Student: The target is a lipocalin family protein from Bacteroidota.

Target sequence: MKTSISSLIKKAAAIIAFLASSCFIYGFNRGMGDQEWLAWSNKCLTESFNPPPDITLKKWELILTNDCFLRLRKTYQHDRQEYFSFNLHRLNNVEYMGSDTTGTLKLSTLTDDIIVQTYEDPKGDLDSMATAIELPVKHMSPVRLDSLKIALNYFKAKSL

Starting nanobody: EVQLVESGGGLVQPGGSLRLSCAASGFRGGLYFMSWVRQAPGKGLEWVATITGRGGTTDYVDSVKGRFTISRDNAKKSLYLQMNSLRAEDTAVYYCAKINPWDGKYAYRGQGTLVTVSS

A model of the two together, with the target as the first chain:
Amino acid sequence: MKTSISSLIKKAAAIIAFLASSCFIYGFNRGMGDQEWLAWSNKCLTESFNPPPDITLKKWELILTNDCFLRLRKTYQHDRQEYFSFNLHRLNNVEYMGSDTTGTLKLSTLTDDIIVQTYEDPKGDLDSMATAIELPVKHMSPVRLDSLKIALNYFKAKSL
Amino acid sequence: EVQLVESGGGLVQPGGSLRLSCAASGFRGGLYFMSWVRQAPGKGLEWVATITGRGGTTDYVDSVKGRFTISRDNAKKSLYLQMNSLRAEDTAVYYCAKINPWDGKYAYRGQGTLVTVSS
């Protein structure tokens, strides 16, 4: 138990130090390849996502894939699912509203490019498209937000 | 309840054409993410084609590219597969499907329609 806590503290400190340096962020951006950006982006998104408390929500999964899709899946009681996905090549804008501790990250696409589906939905399964997805987030400091925007733009510009 | 009903299968000679239809009901919204899959005799399911997005972006398994065309009519809640230059290896039961692209756990498909390509 104690070694696991010490390891977590060291990992958190390394991430904070990594994100806090503007010179390091500049060098980071210039020296990173696809896998390093992907790993950093997924870690950043997973650690930042902050859904409001909801007793019916059993789990969530948020992932940026190798083929440049951002995907969110929420699983509720009775296996009802909400599914959101879009290709980052269609990303238009990244907006943040909130404080340094909590806020909302809004990702907008050029047109209705966001797949929205439900499964096992008592109201009937949804098949729709949207123009934006809003992610409640925590610990999105200005430096962290800038780094995430750079990462998302990298994947937006990456060839298919 | 989601229902998908395939039709338009039959016996056709190699080089021939068929147009498959799928009538969809029991869900909210449109046909913005739909697929065709097929199962040849004694084989597993194979993905054939997908149509997604408002603009109708399509993708196909390599073996049918240039021969098959997926399309939809959201007003009629109908999905289509135009199959041209048919080959013996296209013989299969064809299903329209609403498949979660993350995994297949929450997939819907119809009863299927049989396509037989034989001389």

All structures and outcomes here are computed predictions, not measurements.

True or false: p.Tyr32Leu + p.Arg54Ser + p.Asp103Glu would boost the binder's predicted affinity.

Tutor: False; predicted affinity drops sharply. In the starting binder, Tyr32 lies against target Asp127, Ser128 and Met129, while Arg54 and Asp103 form salt bridges with target Asp112 and Arg73, respectively. Serine gives up a positive charge, which may matter, but the variant cannot be placed reliably and no single replacement can be blamed.

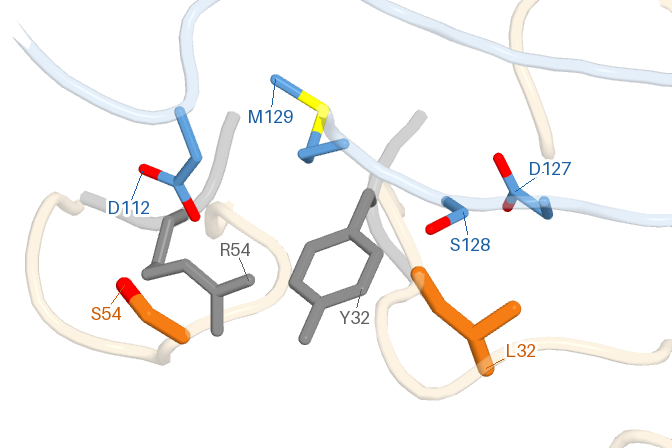
Binder p.Tyr32Leu + p.Arg54Ser, with old side chains gray, new ones orange, and target Asp112, Asp127, Ser128 and Met129 blue. Each close-up shows one of several predicted models, with close polar atoms joined by dashes; the text counts only contacts that most of the models share.

Student: Characterise the predicted outcome of p.Tyr32Arg + p.Phe33Asn + p.Trp102Asp.

Tutor: Severely impaired binding is predicted, with no dependable pose. The binder loses three aromatic residues: Tyr32 by target Met129, Phe33 on target Ile115, and Trp102 across target Glu61, Ile63, Arg71, Arg73 and Tyr83. Polar substitutes probably cover these surfaces poorly.

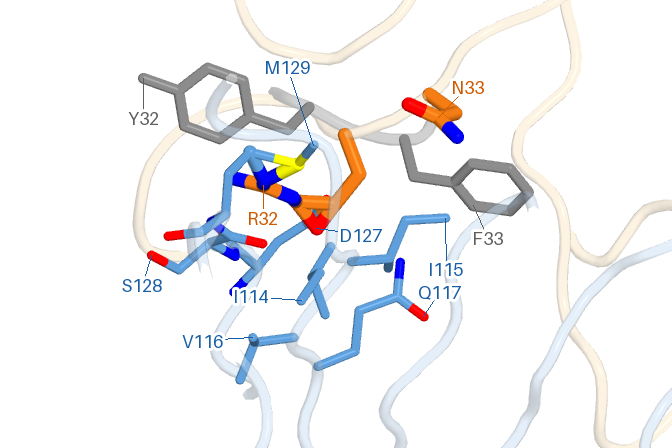
Binder p.Tyr32Arg + p.Phe33Asn with target Ile115, Gln117, Asp127 and Met129.

Student: Is the p.Gly26Asp + p.Arg28Ser variant expected to bind more tightly than the running best?

Tutor: No, it is expected to bind far less tightly. In the binder's CDR1 loop, Arg28 pairs with target Asp121 and hydrogen-bonds to the backbone of target Lys123 and Gly124. The new arrangement is uncertain, but removing a positive charge and adding a negative one plausibly suits this acidic target loop badly.

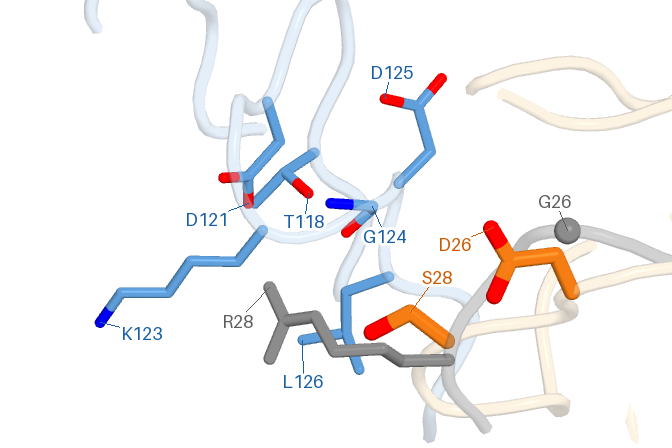
Binder p.Gly26Asp + p.Arg28Ser, overlaid on the earlier pose, with target Asp121, Lys123, Gly124 and Asp125.

Student: True or false: p.Gly30Ser + p.Asp103Lys would raise modelled affinity.

Tutor: False; modelled affinity falls steeply. Binder Gly30 bonds backbone to backbone with target Asp127, a geometry that may favor glycine. Lysine at binder position 103 would also put a positive charge near target Arg73. Without a trustworthy pose, both explanations remain inferences.

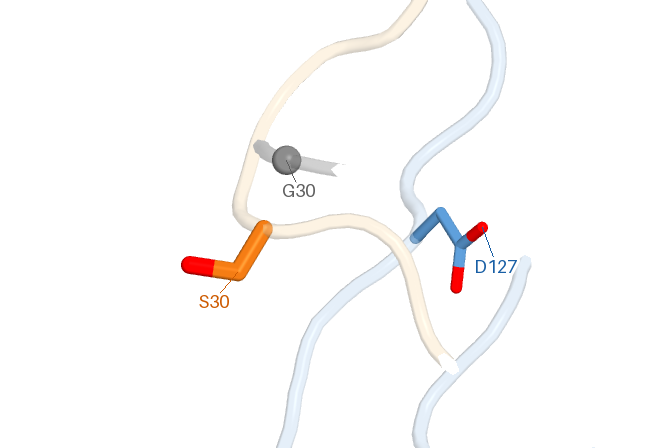
Binder p.Gly30Ser with target Asp127.

Student: What is the predicted binding outcome of p.Gly30Arg + p.Thr52Arg + p.Asn100Asp?

Tutor: Impaired binding is predicted, and the new contacts are unresolved. Binder Thr52 only grazes target Ile115, while binder Asn100 hydrogen-bonds to target Gln81 and rests on target Tyr119. Charges may be awkward beside those nonpolar surfaces, and arginine could disturb the backbone at binder position 30.

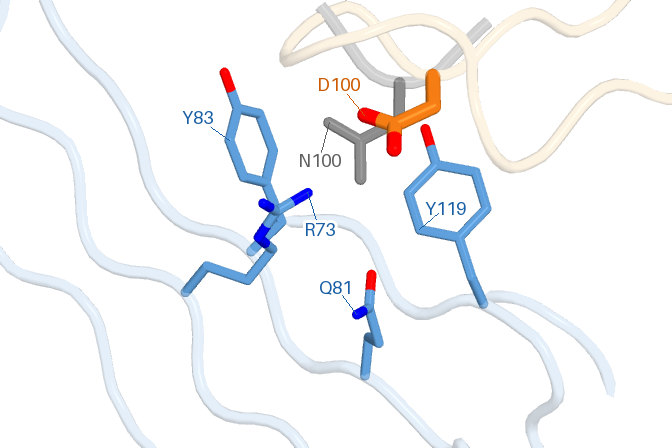
Binder p.Asn100Asp with target Arg73, Gln81, Tyr83 and Tyr119.

Student: Does p.Asn100Phe + p.Trp102Pro tighten predicted binding?

Tutor: No, predicted binding is much weaker. Phenylalanine cannot keep binder Asn100's side-chain hydrogen bonding, and proline removes the broad ring lying on target Arg71, Arg73 and Tyr83. Proline might also bend the binder's CDR3 loop, though no reliable structure emerges to show this.

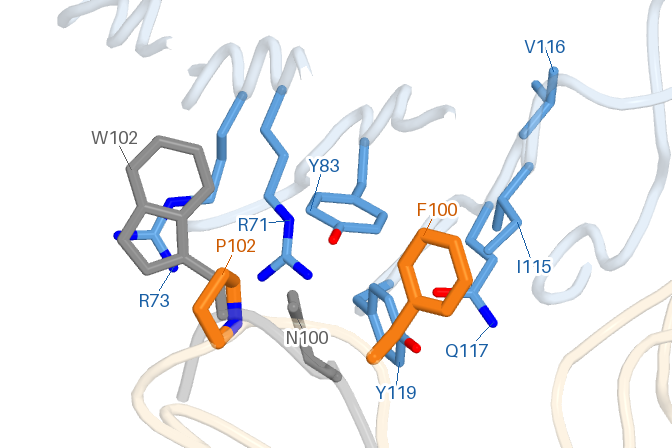
Binder p.Asn100Phe + p.Trp102Pro, overlaid on the earlier pose, with target Arg71, Arg73, Tyr83 and Tyr119.

Student: True or false: p.Tyr32Leu + p.Asn100Leu + p.Trp102Tyr would boost computed affinity.

Tutor: False; computed affinity goes far down, and the binder's placement is doubtful. The leucines replace a ring near target Met129 and an amide bonded to target Gln81. Tyrosine keeps binder position 102 aromatic but adds a hydroxyl that may fit poorly. Their separate effects are unknown.

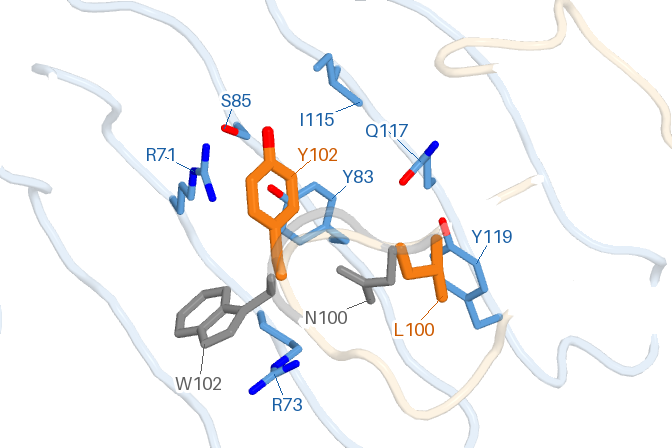
Binder p.Asn100Leu + p.Trp102Tyr, overlaid on the earlier pose, with target Arg71, Arg73, Tyr83 and Tyr119.

Student: Characterise the modelled outcome of p.Lys98Tyr + p.Asn100Ile.

Tutor: Modelled binding is greatly impaired. The replacements remove binder Lys98's salt bridge to target Asp127 and the amide that reaches target Gln81. Perhaps nothing compensates in this combination, but the pose is too uncertain to tell.

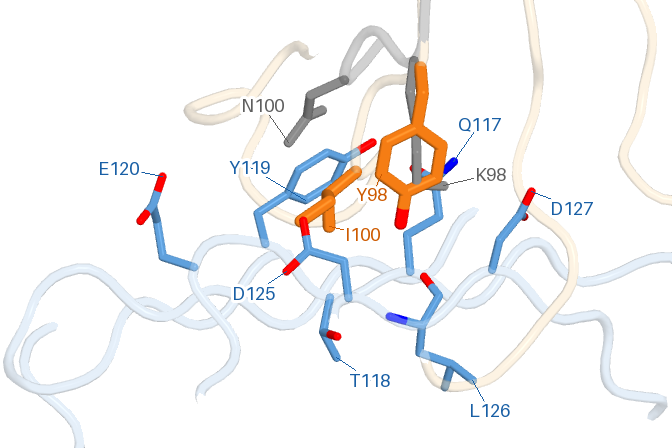
Binder p.Lys98Tyr + p.Asn100Ile, overlaid on the earlier pose, with target Gln117, Tyr119, Asp125 and Asp127.

Student: Is the p.Thr52Ile + p.Gly55Arg + p.Trp102Phe variant predicted to bind more tightly than the running best?

Tutor: Yes, tighter binding is predicted, and all three replacements carry forward. Binder Ile52 settles against target Ile115, which threonine only brushed. Binder Arg55 reaches target Asp113 for a salt bridge where glycine had no steady contact, although it also approaches the like-charged target Arg90. Binder Phe102 keeps tryptophan's partners, adding target Leu72 and a backbone hydrogen bond to target Arg71. Better nonpolar fit and the new charge pair may both contribute.

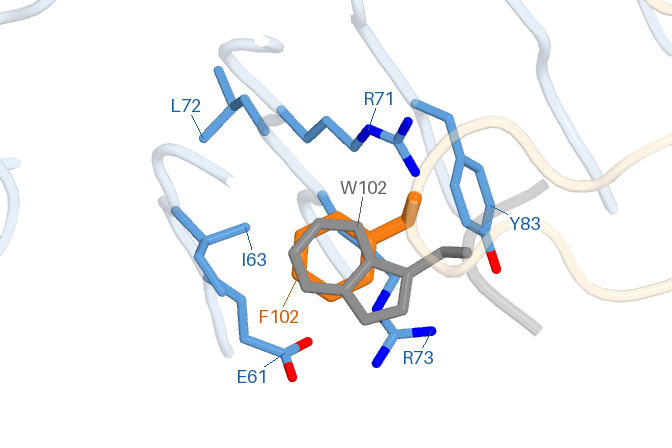
Binder p.Trp102Phe with target Glu61, Ile63, Arg71, Leu72, Arg73 and Tyr83.

Student: True or false: p.Tyr32Val + p.Arg55Val + p.Lys98Tyr would increase predicted affinity.

Tutor: False; predicted affinity plunges, leaving no credible pose. The binder gives up salt bridges to target Asp113 and Asp127, and valine has less reach than binder Tyr32 toward target Ser128 and Met129. Any of these changes could matter.

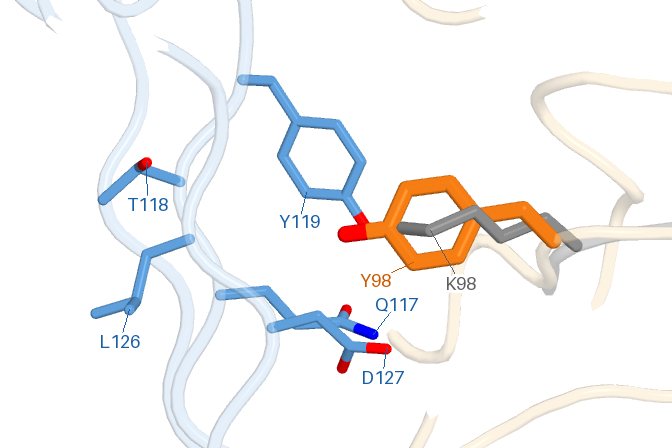
Binder p.Lys98Tyr with target Gln117, Tyr119 and Asp127.

Student: Characterise the expected outcome of p.Gly30Arg + p.Gly104Tyr.

Tutor: Heavily impaired binding is expected. Binder Gly30 bonds to the backbone of target Asp127, and binder Gly104 sits just within reach of target Arg71. Large side chains may crowd or reshape both binder loops, but their new contacts cannot be established.

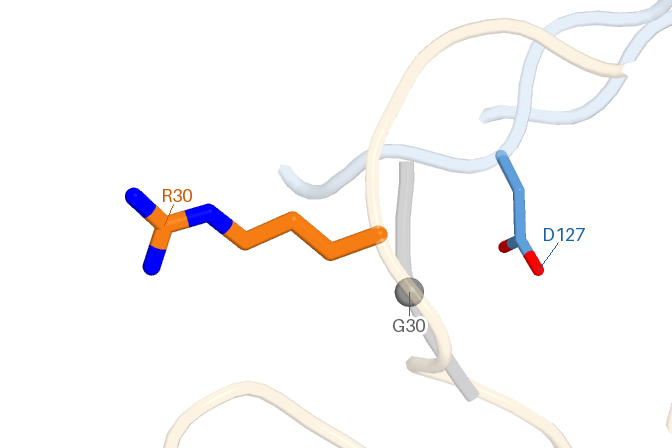
Binder p.Gly30Arg with target Asp127.

Student: Does p.Tyr32Leu + p.Asn100Leu + p.Pro101Val give tighter modelled binding than the running best?

Tutor: Yes, modelled binding is tighter, and this becomes the running best. Binder Leu100 loses asparagine's hydrogen bond to target Tyr83 but nestles against both that ring and target Tyr119, a sensible setting for a nonpolar side chain. Binder Val101 leaves target Tyr83, stays on target Ile115, and gains a backbone hydrogen bond to target Gln117, possibly through the NH that proline lacks. Binder Leu32 keeps target Asp127 and Ser128.

The pose shifts, pairing the backbones of binder Gly26 and target Asp125, while binder Phe27 and Ile52 lose their packing. Both leucines fared badly earlier alongside p.Trp102Tyr, so the surrounding sequence seems to matter.

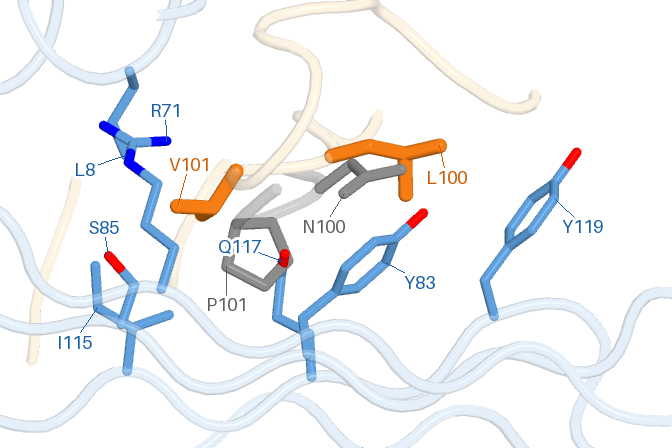
Binder p.Asn100Leu + p.Pro101Val with target Arg71, Tyr83, Ile115, Gln117 and Tyr119.

Student: True or false: p.Val101Pro + p.Phe102Tyr + p.Asp103Leu would boost predicted affinity.

Tutor: False; predicted affinity goes down. In a shifted pose, binder Pro101 hardly reaches target Gln117 and lacks valine's backbone hydrogen bonds. Binder Tyr102 loses target Glu61 and Leu72, and binder Leu103 trades the salt bridge with target Arg73 for a glancing contact with target Tyr83. CDR3 appears less well seated overall.

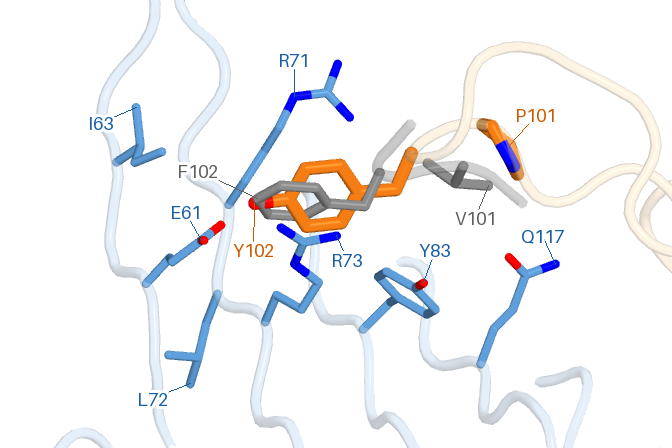
Binder p.Val101Pro + p.Phe102Tyr with target Arg71, Arg73, Tyr83 and Gln117.

Student: What is the computed outcome of p.Gly29Tyr + p.Phe102Asp?

Tutor: Computed binding is impaired. Binder Tyr29 gains packing on target Leu126, and binder Asp102 forms a salt bridge with target Arg73, but the ring's contacts with target Glu61, Arg71 and Leu72 disappear. The pose moves, breaking binder Gly30's backbone bond to target Asp127. The new contacts apparently cannot repay those losses.

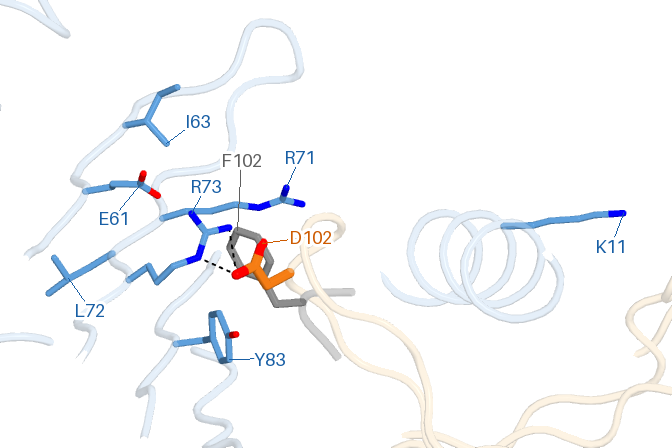
Binder p.Phe102Asp with target Glu61, Arg71, Arg73 and Tyr83.

Student: Is the p.Leu32Tyr + p.Thr58Phe variant expected to bind more tightly?

Tutor: No, weaker binding is expected. Binder Tyr32 keeps leucine's contacts and adds target Met129, while binder position 58 has no lasting contact either way. Those local contacts don't explain the decline. An accompanying shift might, since it separates binder Val2 and Gly26 from target Asp125 and brings binder Arg55 near target Arg90.

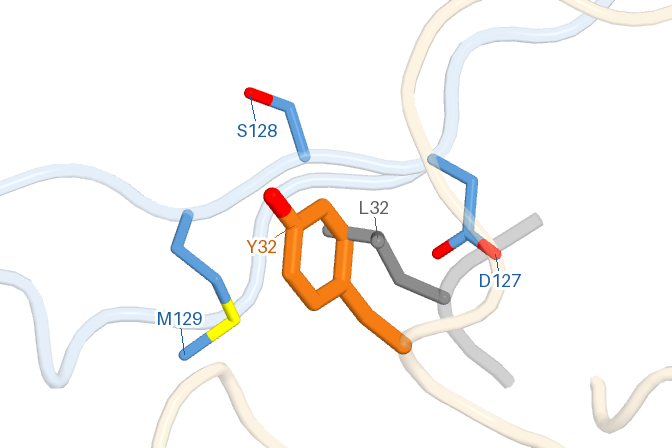
Binder p.Leu32Tyr with target Asp127, Ser128 and Met129.

Student: True or false: p.Lys98Trp + p.Asp103Ile would raise computed affinity.

Tutor: True, computed affinity goes up, and both replacements are kept. Binder Lys98 by now pairs with target Asp125 and bonds to the backbone of target Thr118. Tryptophan instead lies against target Gln117 and Asp127, hydrogen-bonding to the latter. Binder Ile103 exchanges the salt bridge with target Arg73 for packing on target Tyr83. Nearby, binder Leu100 gains target Gln117, though binder Phe102 loses target Glu61. Salt bridges compete with water, so close packing may be worth more here than the two surrendered.

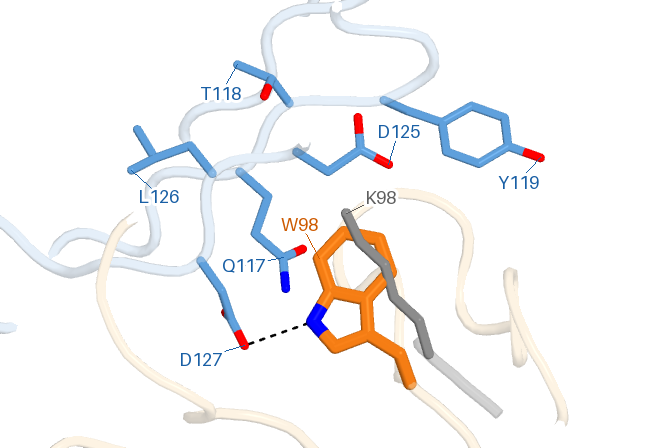
Binder p.Lys98Trp with target Gln117, Thr118, Asp125 and Asp127.

Student: Characterise the predicted outcome of p.Phe27Lys + p.Leu32Tyr + p.Phe102Met.

Tutor: Strongly impaired binding is predicted. Binder Lys27 swaps packing on target Asp125 for a salt bridge with target Asp127. Binder Tyr32 and Met102 keep their predecessors' partners, while binder Arg54 loses hold of target Met129. These modest changes don't fully explain so large a drop, though flexible chains may fit less snugly than the two phenylalanine rings.

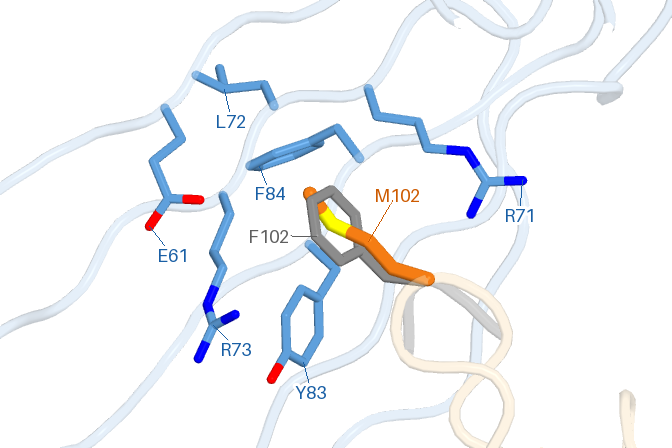
Binder p.Phe102Met with target Arg71, Arg73 and Tyr83.

Student: Which design is best overall?

Tutor: The one carrying p.Tyr32Leu + p.Thr52Ile + p.Gly55Arg + p.Lys98Trp + p.Asn100Leu + p.Pro101Val + p.Trp102Phe + p.Asp103Ile. It is predicted to bind far better than the start, with a confidently modelled interface.

Its sequence: EVQLVESGGGLVQPGGSLRLSCAASGFRGGLLFMSWVRQAPGKGLEWVATIIGRRGTTDYVDSVKGRFTISRDNAKKSLYLQMNSLRAEDTAVYYCAWILVFIGKYAYRGQGTLVTVSS

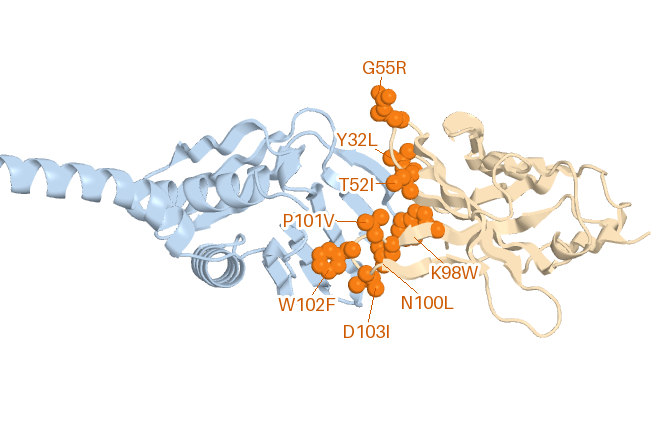
The final complex, with the target pale blue, the binder pale orange, and side chains that differ from the start as orange spheres.

Student: What does this target want from a binder?

Tutor: The predictions favor a CDR1 whose Gly26, Arg28 and Gly30 pair with the backbone of target Asp125 and Asp127, with binder Phe27, Leu32 and Phe33 packing alongside. Binder Arg28 and Arg54 supply positive charges for target Asp121 and Asp112.

In the binder's CDR3, numbered sequentially along the chain as throughout, they favor largely nonpolar side chains. Trp98 meets target Gln117 and Asp127, Leu100 meets target Tyr83 and Tyr119, and Val101 meets target Ile115. Phe102 covers target Arg71, Arg73 and Tyr83, with Ile103 sharing that tyrosine. These replacements arrive in groups, so individual credit is uncertain, especially for binder Ile52 and Arg55, which end without steady contacts.

The predictions disfavor variants that replace CDR1 glycines, remove binder Arg28 or Arg54, or put aspartate, proline, tyrosine or methionine at binder position 102. They also caution against giving up a well-seated ring just to gain a salt bridge.